# Nanobody variants against a YceI-like protein

The target is a lipid/polyisoprenoid-binding YceI-like domain-containing protein from Bacteroidota.

Target sequence: MNNKILRSYFILIIAPLFFSCRGAVKDENQKNASVSAVTAGQKYIIDTKESVVTWEGSMLFGFDEQHIGYVYMSNGGLFIEKDQLVGGAVEIDMRTIEYKDKETKNSPVHHLKSPDFFDVEKFPISTFVITGVESVVNQNLKVTGKLTIKGVTNTITFPAKMEVKDGIVTANGKVMIDRTKWGIRYRSGKFYENLADQTVSDDIDLLMKIVAKK

Starting nanobody, numbered sequentially rather than by an antibody scheme: QVQLQESGGGLVQAGGSLRLSCTTSGFTSRRKPYSWFRQAPGEEREFVGAIRWRGATTDYADSVEGRFTISRDNAKNTFYLQMNSLKTEDTAVYYCARQFLSSSRSRDDFDVMVWGQGTQVTVSS

A model of the two together, with the target as the first chain:
């Protein structure tokens, strides 16, 4: 009679940040957080053709100019246990950034890929690794994970909605991120480099549509 | 943060008309689609219609098309739902909503960024 489900045990130790050098205890118990947590459950493989991230950025101050486009995953998986999301990771191919308006002469895509923004030549892959999932109501969940863009990692938490049906996982997530937390700080502008009196929002709106299959 | 306030709900006889208003307030530099949803007792929230900021393009659920009209007054930061030829099955709490992306065409309530508090519409026979 030993029905204990042994979950993967991992220890995350975060060293406190010390601001004083004056005999304050400097206890740095730093461990590299495991980026490959062992997760129970069945793996569902990201369908890179049916999955997409939609991004949107805009002007802040009186200009009605909104920039909308897409970026795609190159790899990834979700771990599902008893119809519940328990983990996962995705790779986002930053080289796939595209603009919704294919006919414009002023596409921001070249600039977004440049060193001033995402520096895609140096950092072609962004990653997201799920570190926590909380069920809310029905199919709604709150997902926490580590988002790495341009070599910088930050933890984000966002609402998601997920359904598992007939061997297919469909999920949607929405999050607003502050690009400056990933070191993208050029003029506070994301999509415009001209006109010092124009301000572009530091926020990027992301809508994720994920399809994953056994 | 953007806030939405509905008004204009109430009791109306079948065949009658009612106009709902949604006033937007708060600090925002973005223009997003706005939509109406409704929820009858014991049912899931359902899409009613939407209006895009640019071009005032509208989209309606089949159950209300031809009877309901969405319009916008940019000077007042308000958009409207004109409901004509009301039926008892139109009885619900009506919510105005601000979509998450400016390009959203989804009728899914998950694509909503901000909800209003709701206003009751009751259609009596």

Every structure and binding outcome here is computed, not measured.

## S102V/S103A/F110E

When S102V/S103A/F110E is introduced, the predicted complex is weaker than with the starting design, which remains the incumbent. All three changes lie in the nanobody's third binding loop, CDR3. Originally, S102 hydrogen-bonds to target E56 and S103 rests on target I68. F110 lies across the target strand segments P159–K161 and N172–K174, with a backbone hydrogen bond to K174.

The candidate cannot be placed reliably on the target. Burying a charge in place of the phenyl ring is plausibly costly, but so is removing the S102 hydroxyl.

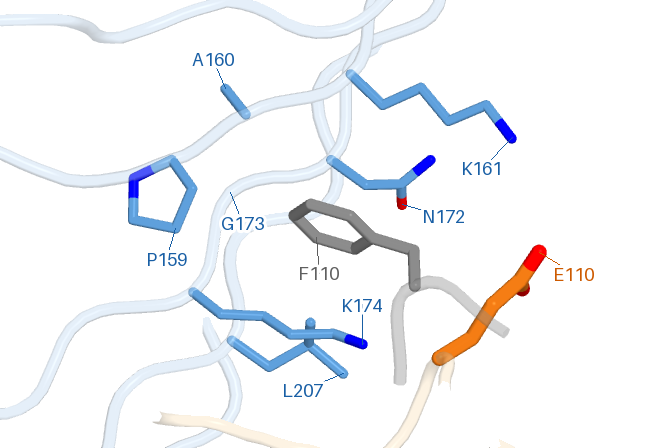
F110E, with the old side chain in gray, the new one in orange, and target residues including P159, K161 and K174 in blue. Throughout, dashed lines are the polar contacts of just the one model drawn; the text goes by what most predictions agree on, which may be fewer bonds.

## S103L/S104Y/V112Y

For the S103L/S104Y/V112Y variant, predicted binding is about the same, so the incumbent stays. In CDR3, the longer L103 keeps the contact with target I68 and also reaches target K100. Position 104 finds no lasting partner as serine or tyrosine, and Y112 retains valine's backbone hydrogen bond to target K174.

Elsewhere, binder M113 settles against K174, but salt bridges disappear between binder R30 and target D205 and between binder K32 and target E56. These gains and losses may cancel.

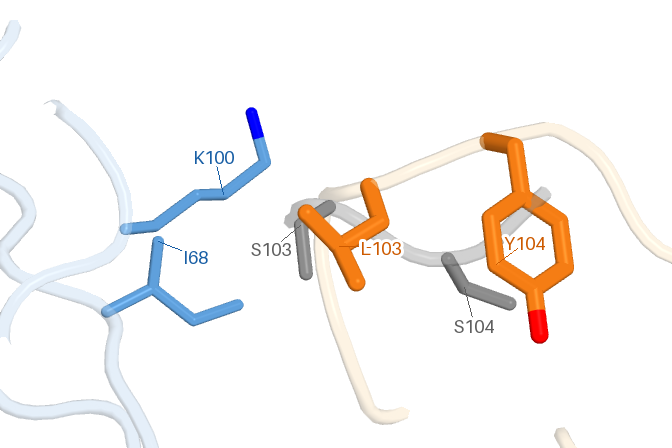
S103L and S104Y, shown with target I68 and K100.

## S29G/S102D/F110H

The way I see it, S29G/S102D/F110H is a predicted loss for binding. S29, in CDR1, only grazes target M59 and L60 in the incumbent, so I suspect the CDR3 changes. Aspartate at 102 would put a negative charge beside target E56, and histidine at 110 is smaller and more polar than phenylalanine. With no dependable model of the new complex, both explanations remain inferences.

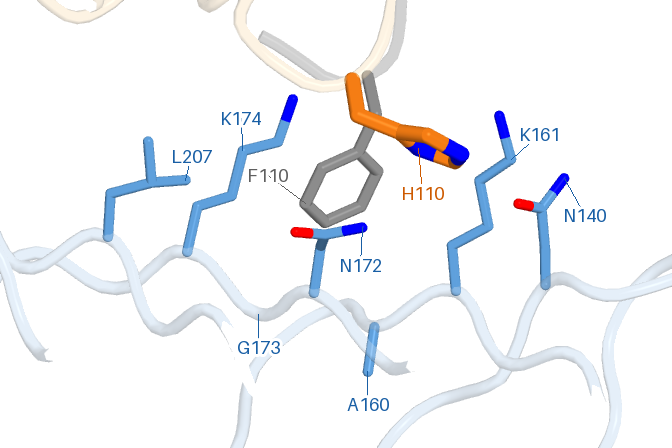
F110H overlaid on the incumbent's pose, with target A160, K161, N172 and K174.

## R30Y/R54Y/S102D

Predicted binding with R30Y/R54Y/S102D worsens. In the incumbent, CDR1's R30 forms a salt bridge with target D205 and hydrogen-bonds to target S201 and the D203 backbone. CDR2's R54 just brushes target D64.

The candidate's binding position is unresolved. Tyrosine cannot supply a salt bridge, and removing two arginines while adding an aspartate probably suits this acidic part of the target poorly.

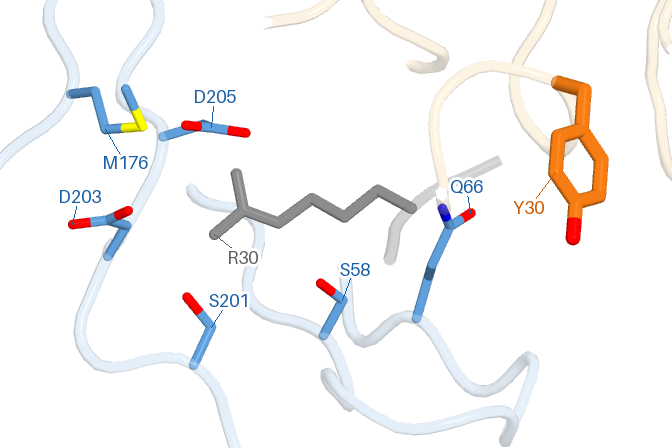
R30Y overlaid on the incumbent's pose, with target S201, D203 and D205.

## F100L/L101Q/V112L

When F100L/L101Q/V112L is introduced into CDR3, the modelled complex is weaker and its geometry uncertain. The incumbent's F100 nestles against target K174, V175 and D205–L207, while L101 meets target T54, E56 and L207. Losing the ring at 100 and making 101 polar could loosen this packing. V112 bonds to target K174 through its backbone, which leucine could in principle do too.

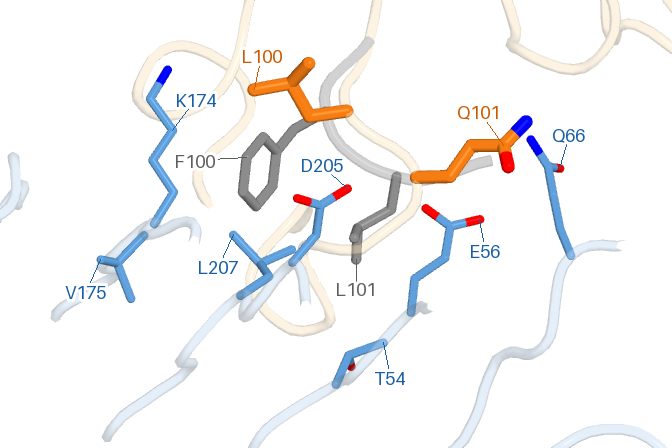
F100L and L101Q overlaid on the incumbent's pose, with target T54, E56, V175 and L207.

## R54N/F110I

The R54N/F110I variant is predicted to bind worse, and no convincing arrangement with the target emerges. Binder R54 has only a marginal contact with target D64 to lose, whereas F110 covers a broad patch. Isoleucine is hydrophobic too, but its branched shape may not cover the target strands as a flat ring does.

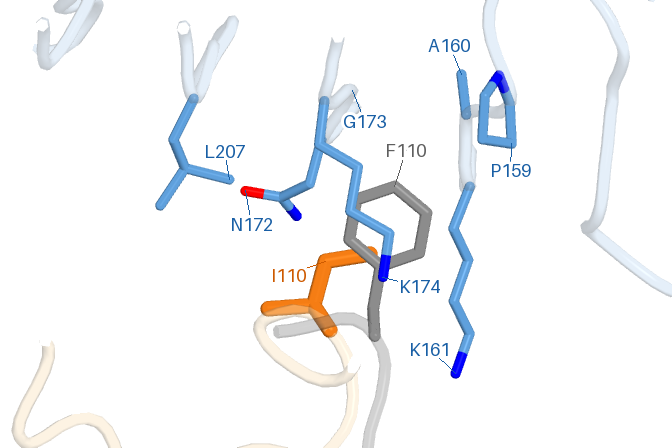
F110I beside target P159–K161 and N172–K174.

## R30N/F100Y

I read R30N/F100Y as a loss for predicted binding. Asparagine at 30 lacks the charge and reach that arginine uses at target D205. Tyrosine at 100 keeps the ring but adds a hydroxyl, which may be awkward to accommodate near target V175 and L206. The model is too uncertain to show new contacts, and either change could be responsible.

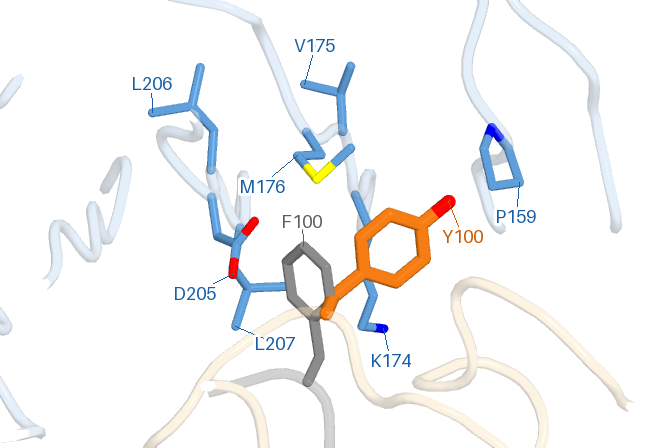
F100Y with target K174, V175 and D205–L207.

## R30S/L101K/F110V

Computed binding with R30S/L101K/F110V worsens, leaving no trustworthy pose. Serine cannot keep R30's salt bridge to target D205, lysine brings a charge where L101 meets target L207, and valine offers far less surface than F110. Each change disturbs an existing contact, so the blame cannot be divided.

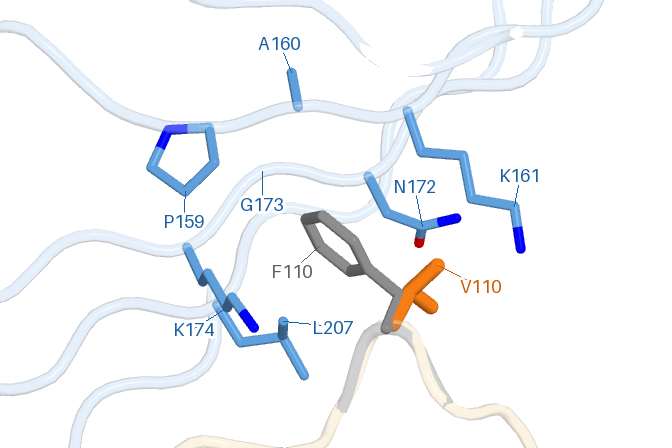
F110V overlaid on the incumbent's pose, with target P159, K161, N172 and K174.

## F100Y/F110M

When F100Y/F110M is introduced, the predicted complex is weaker. Both swaps look conservative, yet the candidate has no well-defined placement. The incumbent's phenylalanines both lean on target K174 and nearby strand residues. That surface may be particular about shape and polarity, disfavoring an added hydroxyl, a flexible methionine, or both.

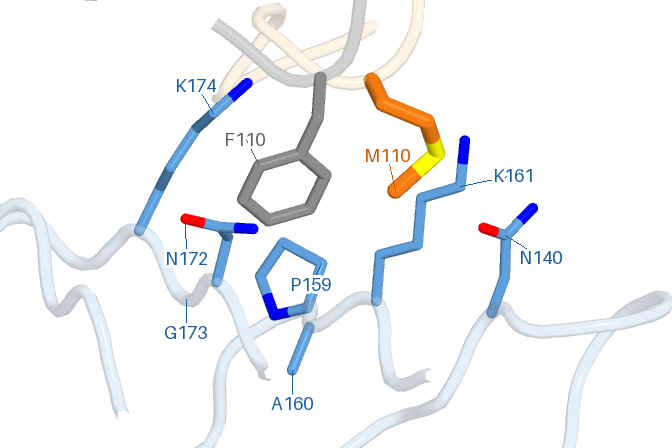
F110M with target P159–K161 and N172–K174.

## L101I/S103L/M113D

The L101I/S103L/M113D variant is predicted to bind better and becomes the incumbent. Within CDR3, I101 keeps leucine's contact with target L207 but trades target T54 and E56 for D205. L103 adds target K100 to its I68 contact. D113 skims target K174, where methionine had no consistent partner, while binder F100 slips off L207.

More nonpolar surface at 103, a different fit at 101 and a negative charge near a target lysine could each help, but none is tested alone.

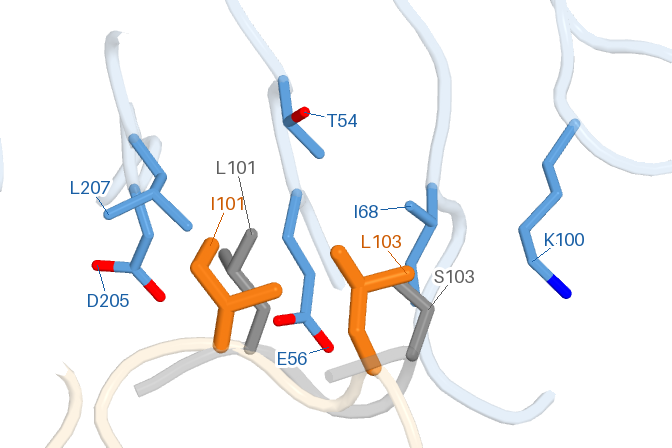
L101I and S103L with target E56, I68, K100, D205 and L207.

## S104Y/V112Y

As I see it, S104Y/V112Y is a predicted gain for binding, and both changes carry forward. The contacts do not explain why: binder position 104 still has no stable partner, and 112 keeps the same backbone hydrogen bond to target K174. This pair made no clear difference when combined with S103L earlier, so its value may depend on the surrounding loop.

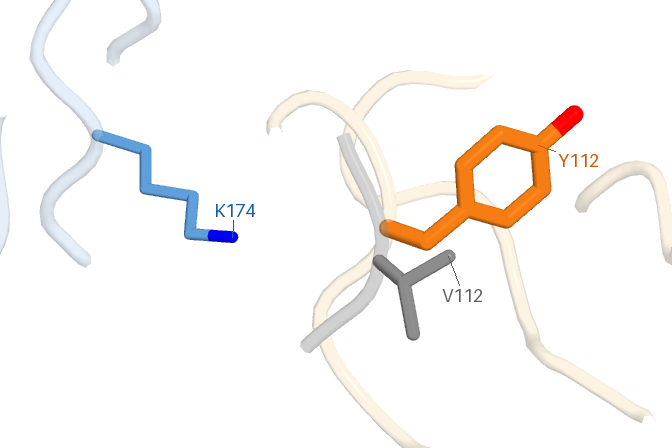
V112Y next to target K174.

## F110M/D111L

Predicted binding with F110M/D111L worsens. M110 keeps the backbone hydrogen bond to target K174, but phenylalanine's broad packing shrinks to target N172 alone. Next door, the incumbent's D111 forms a salt bridge with target K209, while L111 only brushes target K174 and L207.

Binder I101 picks up target I68, but R31 leaves target Q66 and Y112 loses its bond to K174. The reduced footprint at 110 supports the idea that the ring matters.

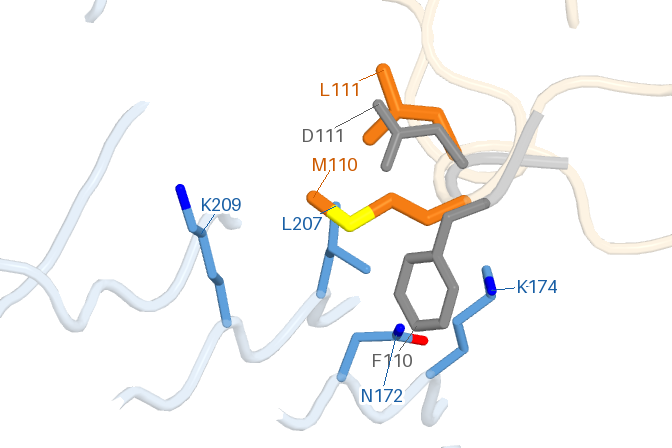
F110M and D111L with target N172, K174, L207 and K209, the incumbent overlaid on the candidate's pose.

## S29D/F100V

When S29D/F100V is introduced, the predicted complex is far weaker, with no reliable geometry. The incumbent's S29 makes no persistent contact, while F100 rests on target K174, V175 and D205–L207. Valine is probably too short to span those strands, though a new negative charge in CDR1 may also hurt.

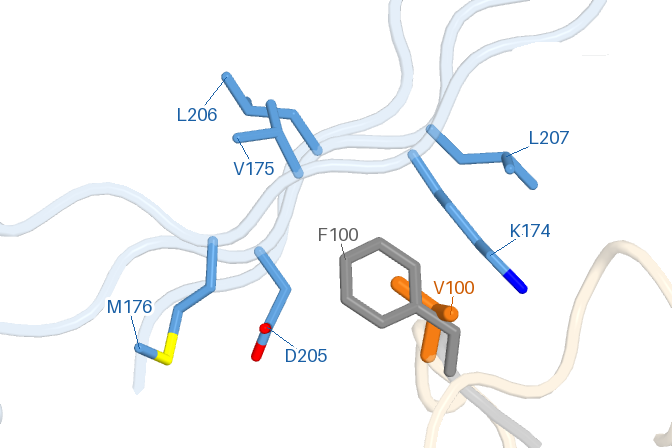
F100V with target K174–M176 and D205–L207.

## R30H/K32V/L103M

For the R30H/K32V/L103M variant, predicted binding is far worse. In CDR1, V32 gives up lysine's salt bridges to target E56 and D205 and finds no steady replacement. R30, which lies against target F63 in this incumbent, becomes a histidine that hardly reaches target D64.

M103 extends leucine's contact with target K100 to I68 and Y70, while binder F100 loses target L206. The extra packing at 103 apparently cannot offset the losses, among which the K32 salt bridges are my main suspect.

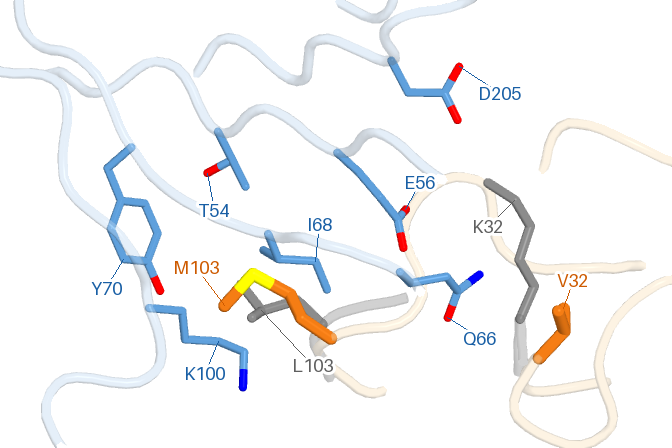
L103M and K32V with target E56, I68, Y70, K100 and D205.

## F110D/Y112A

To my eye, F110D/Y112A is a large loss for predicted binding. D110 keeps the backbone bond to target K174 and gains a salt bridge with target K161, but the ring's packing is gone. A112 merely grazes K174, without tyrosine's backbone bond. The nanobody shifts, with I101 gaining target I68 and R31 losing target Q66. A new charge pair seems poor compensation for a well-packed surface.

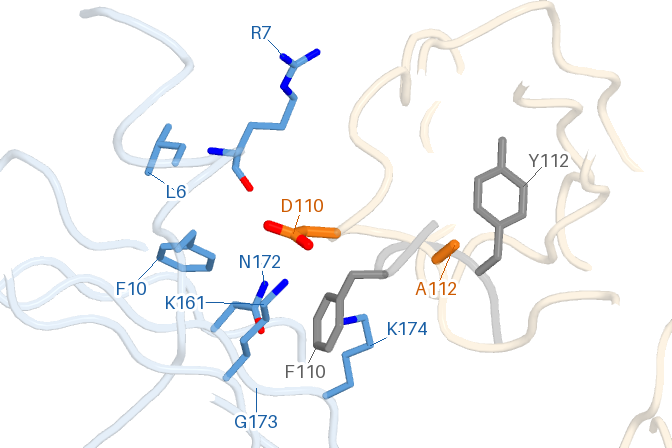
F110D and Y112A with target K161 and N172–K174.

## Y104D/D111N

Predicted binding with Y104D/D111N improves, making this candidate the incumbent. D104 forms a salt bridge with target K100, engaging a position where tyrosine had no steady contact. N111 surrenders the bridge to target K209 and sits lightly against target L207, which binder F110 now also reaches.

Packing is lost between binder R31 and target Q66, and between binder L103 and target K100. The new bridge and wider F110 contact plausibly outweigh these losses, though neither change can claim sole credit.

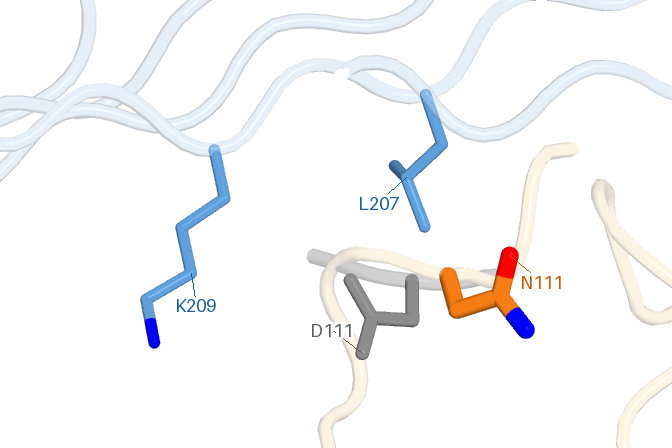
D111N with target L207 and K209.

## F110W/Y112E

When F110W/Y112E is introduced, the predicted complex is far weaker, and the incumbent stays. Tryptophan may be too bulky for the place F110 occupies among target P159–K161, N172–K174 and L207. Glutamate at 112 might also unsettle the backbone bond to target K174. The candidate's placement is too doubtful to tell.

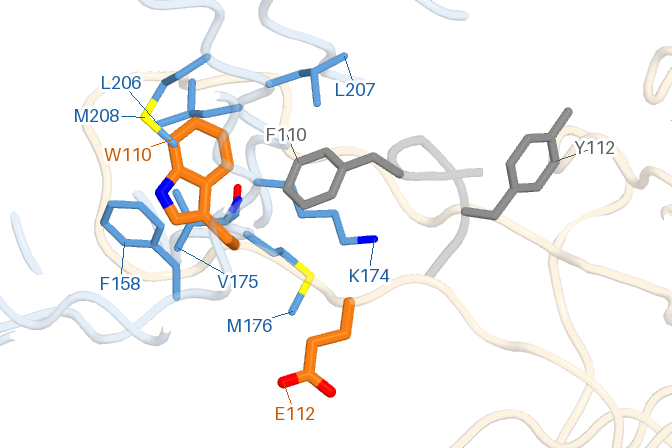
F110W and Y112E overlaid on the incumbent's pose, with target F158, K174, V175 and L207.

## The resulting design

The best design overall carries L101I/S103L/S104D/D111N/V112Y/M113D, all in CDR3. It is predicted to bind far better than the start, with moderate confidence in the modelled interface.

Final sequence: QVQLQESGGGLVQAGGSLRLSCTTSGFTSRRKPYSWFRQAPGEEREFVGAIRWRGATTDYADSVEGRFTISRDNAKNTFYLQMNSLKTEDTAVYYCARQFISLDRSRDDFNYDVWGQGTQVTVSS

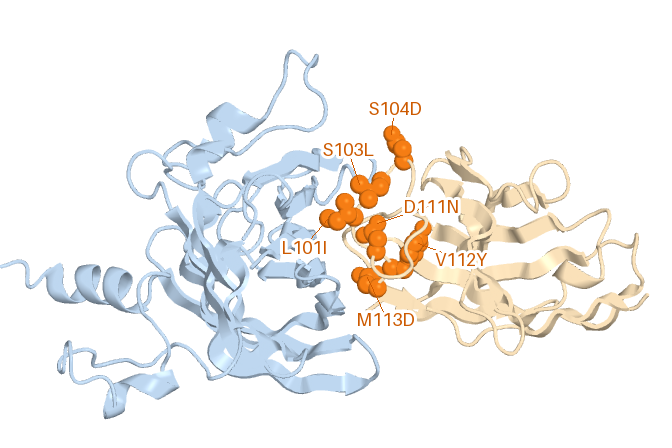
The final complex, with the target in pale blue, the nanobody in pale orange, and side chains that differ from the start as orange spheres.

## What this target wants from a binder

The predictions favor phenylalanine at binder positions 100 and 110, lying across the target strands around K174. Every candidate that replaces either fares worse, although always with more than one change. Hydrogen bonds flank this packing, from binder S102 to target E56 and from the backbones of binder 110 and 112 to target K174.

They also favor complementary charges. In the final model, binder K32 pairs with target E56 and D205, R30 with target D205, R54 with target D64, and D104 with target K100. The room for adjustment lies beside the phenylalanines, where hydrophobic I101 and L103, neutral N111, aromatic Y112 and acidic D113 all belong to favorable combinations.

The predictions argue against making either phenylalanine smaller, larger or more polar, stripping positive charge from CDR1, or replacing S102 with aspartate or valine. Extra contacts elsewhere should not be expected to make up for losing these central ones.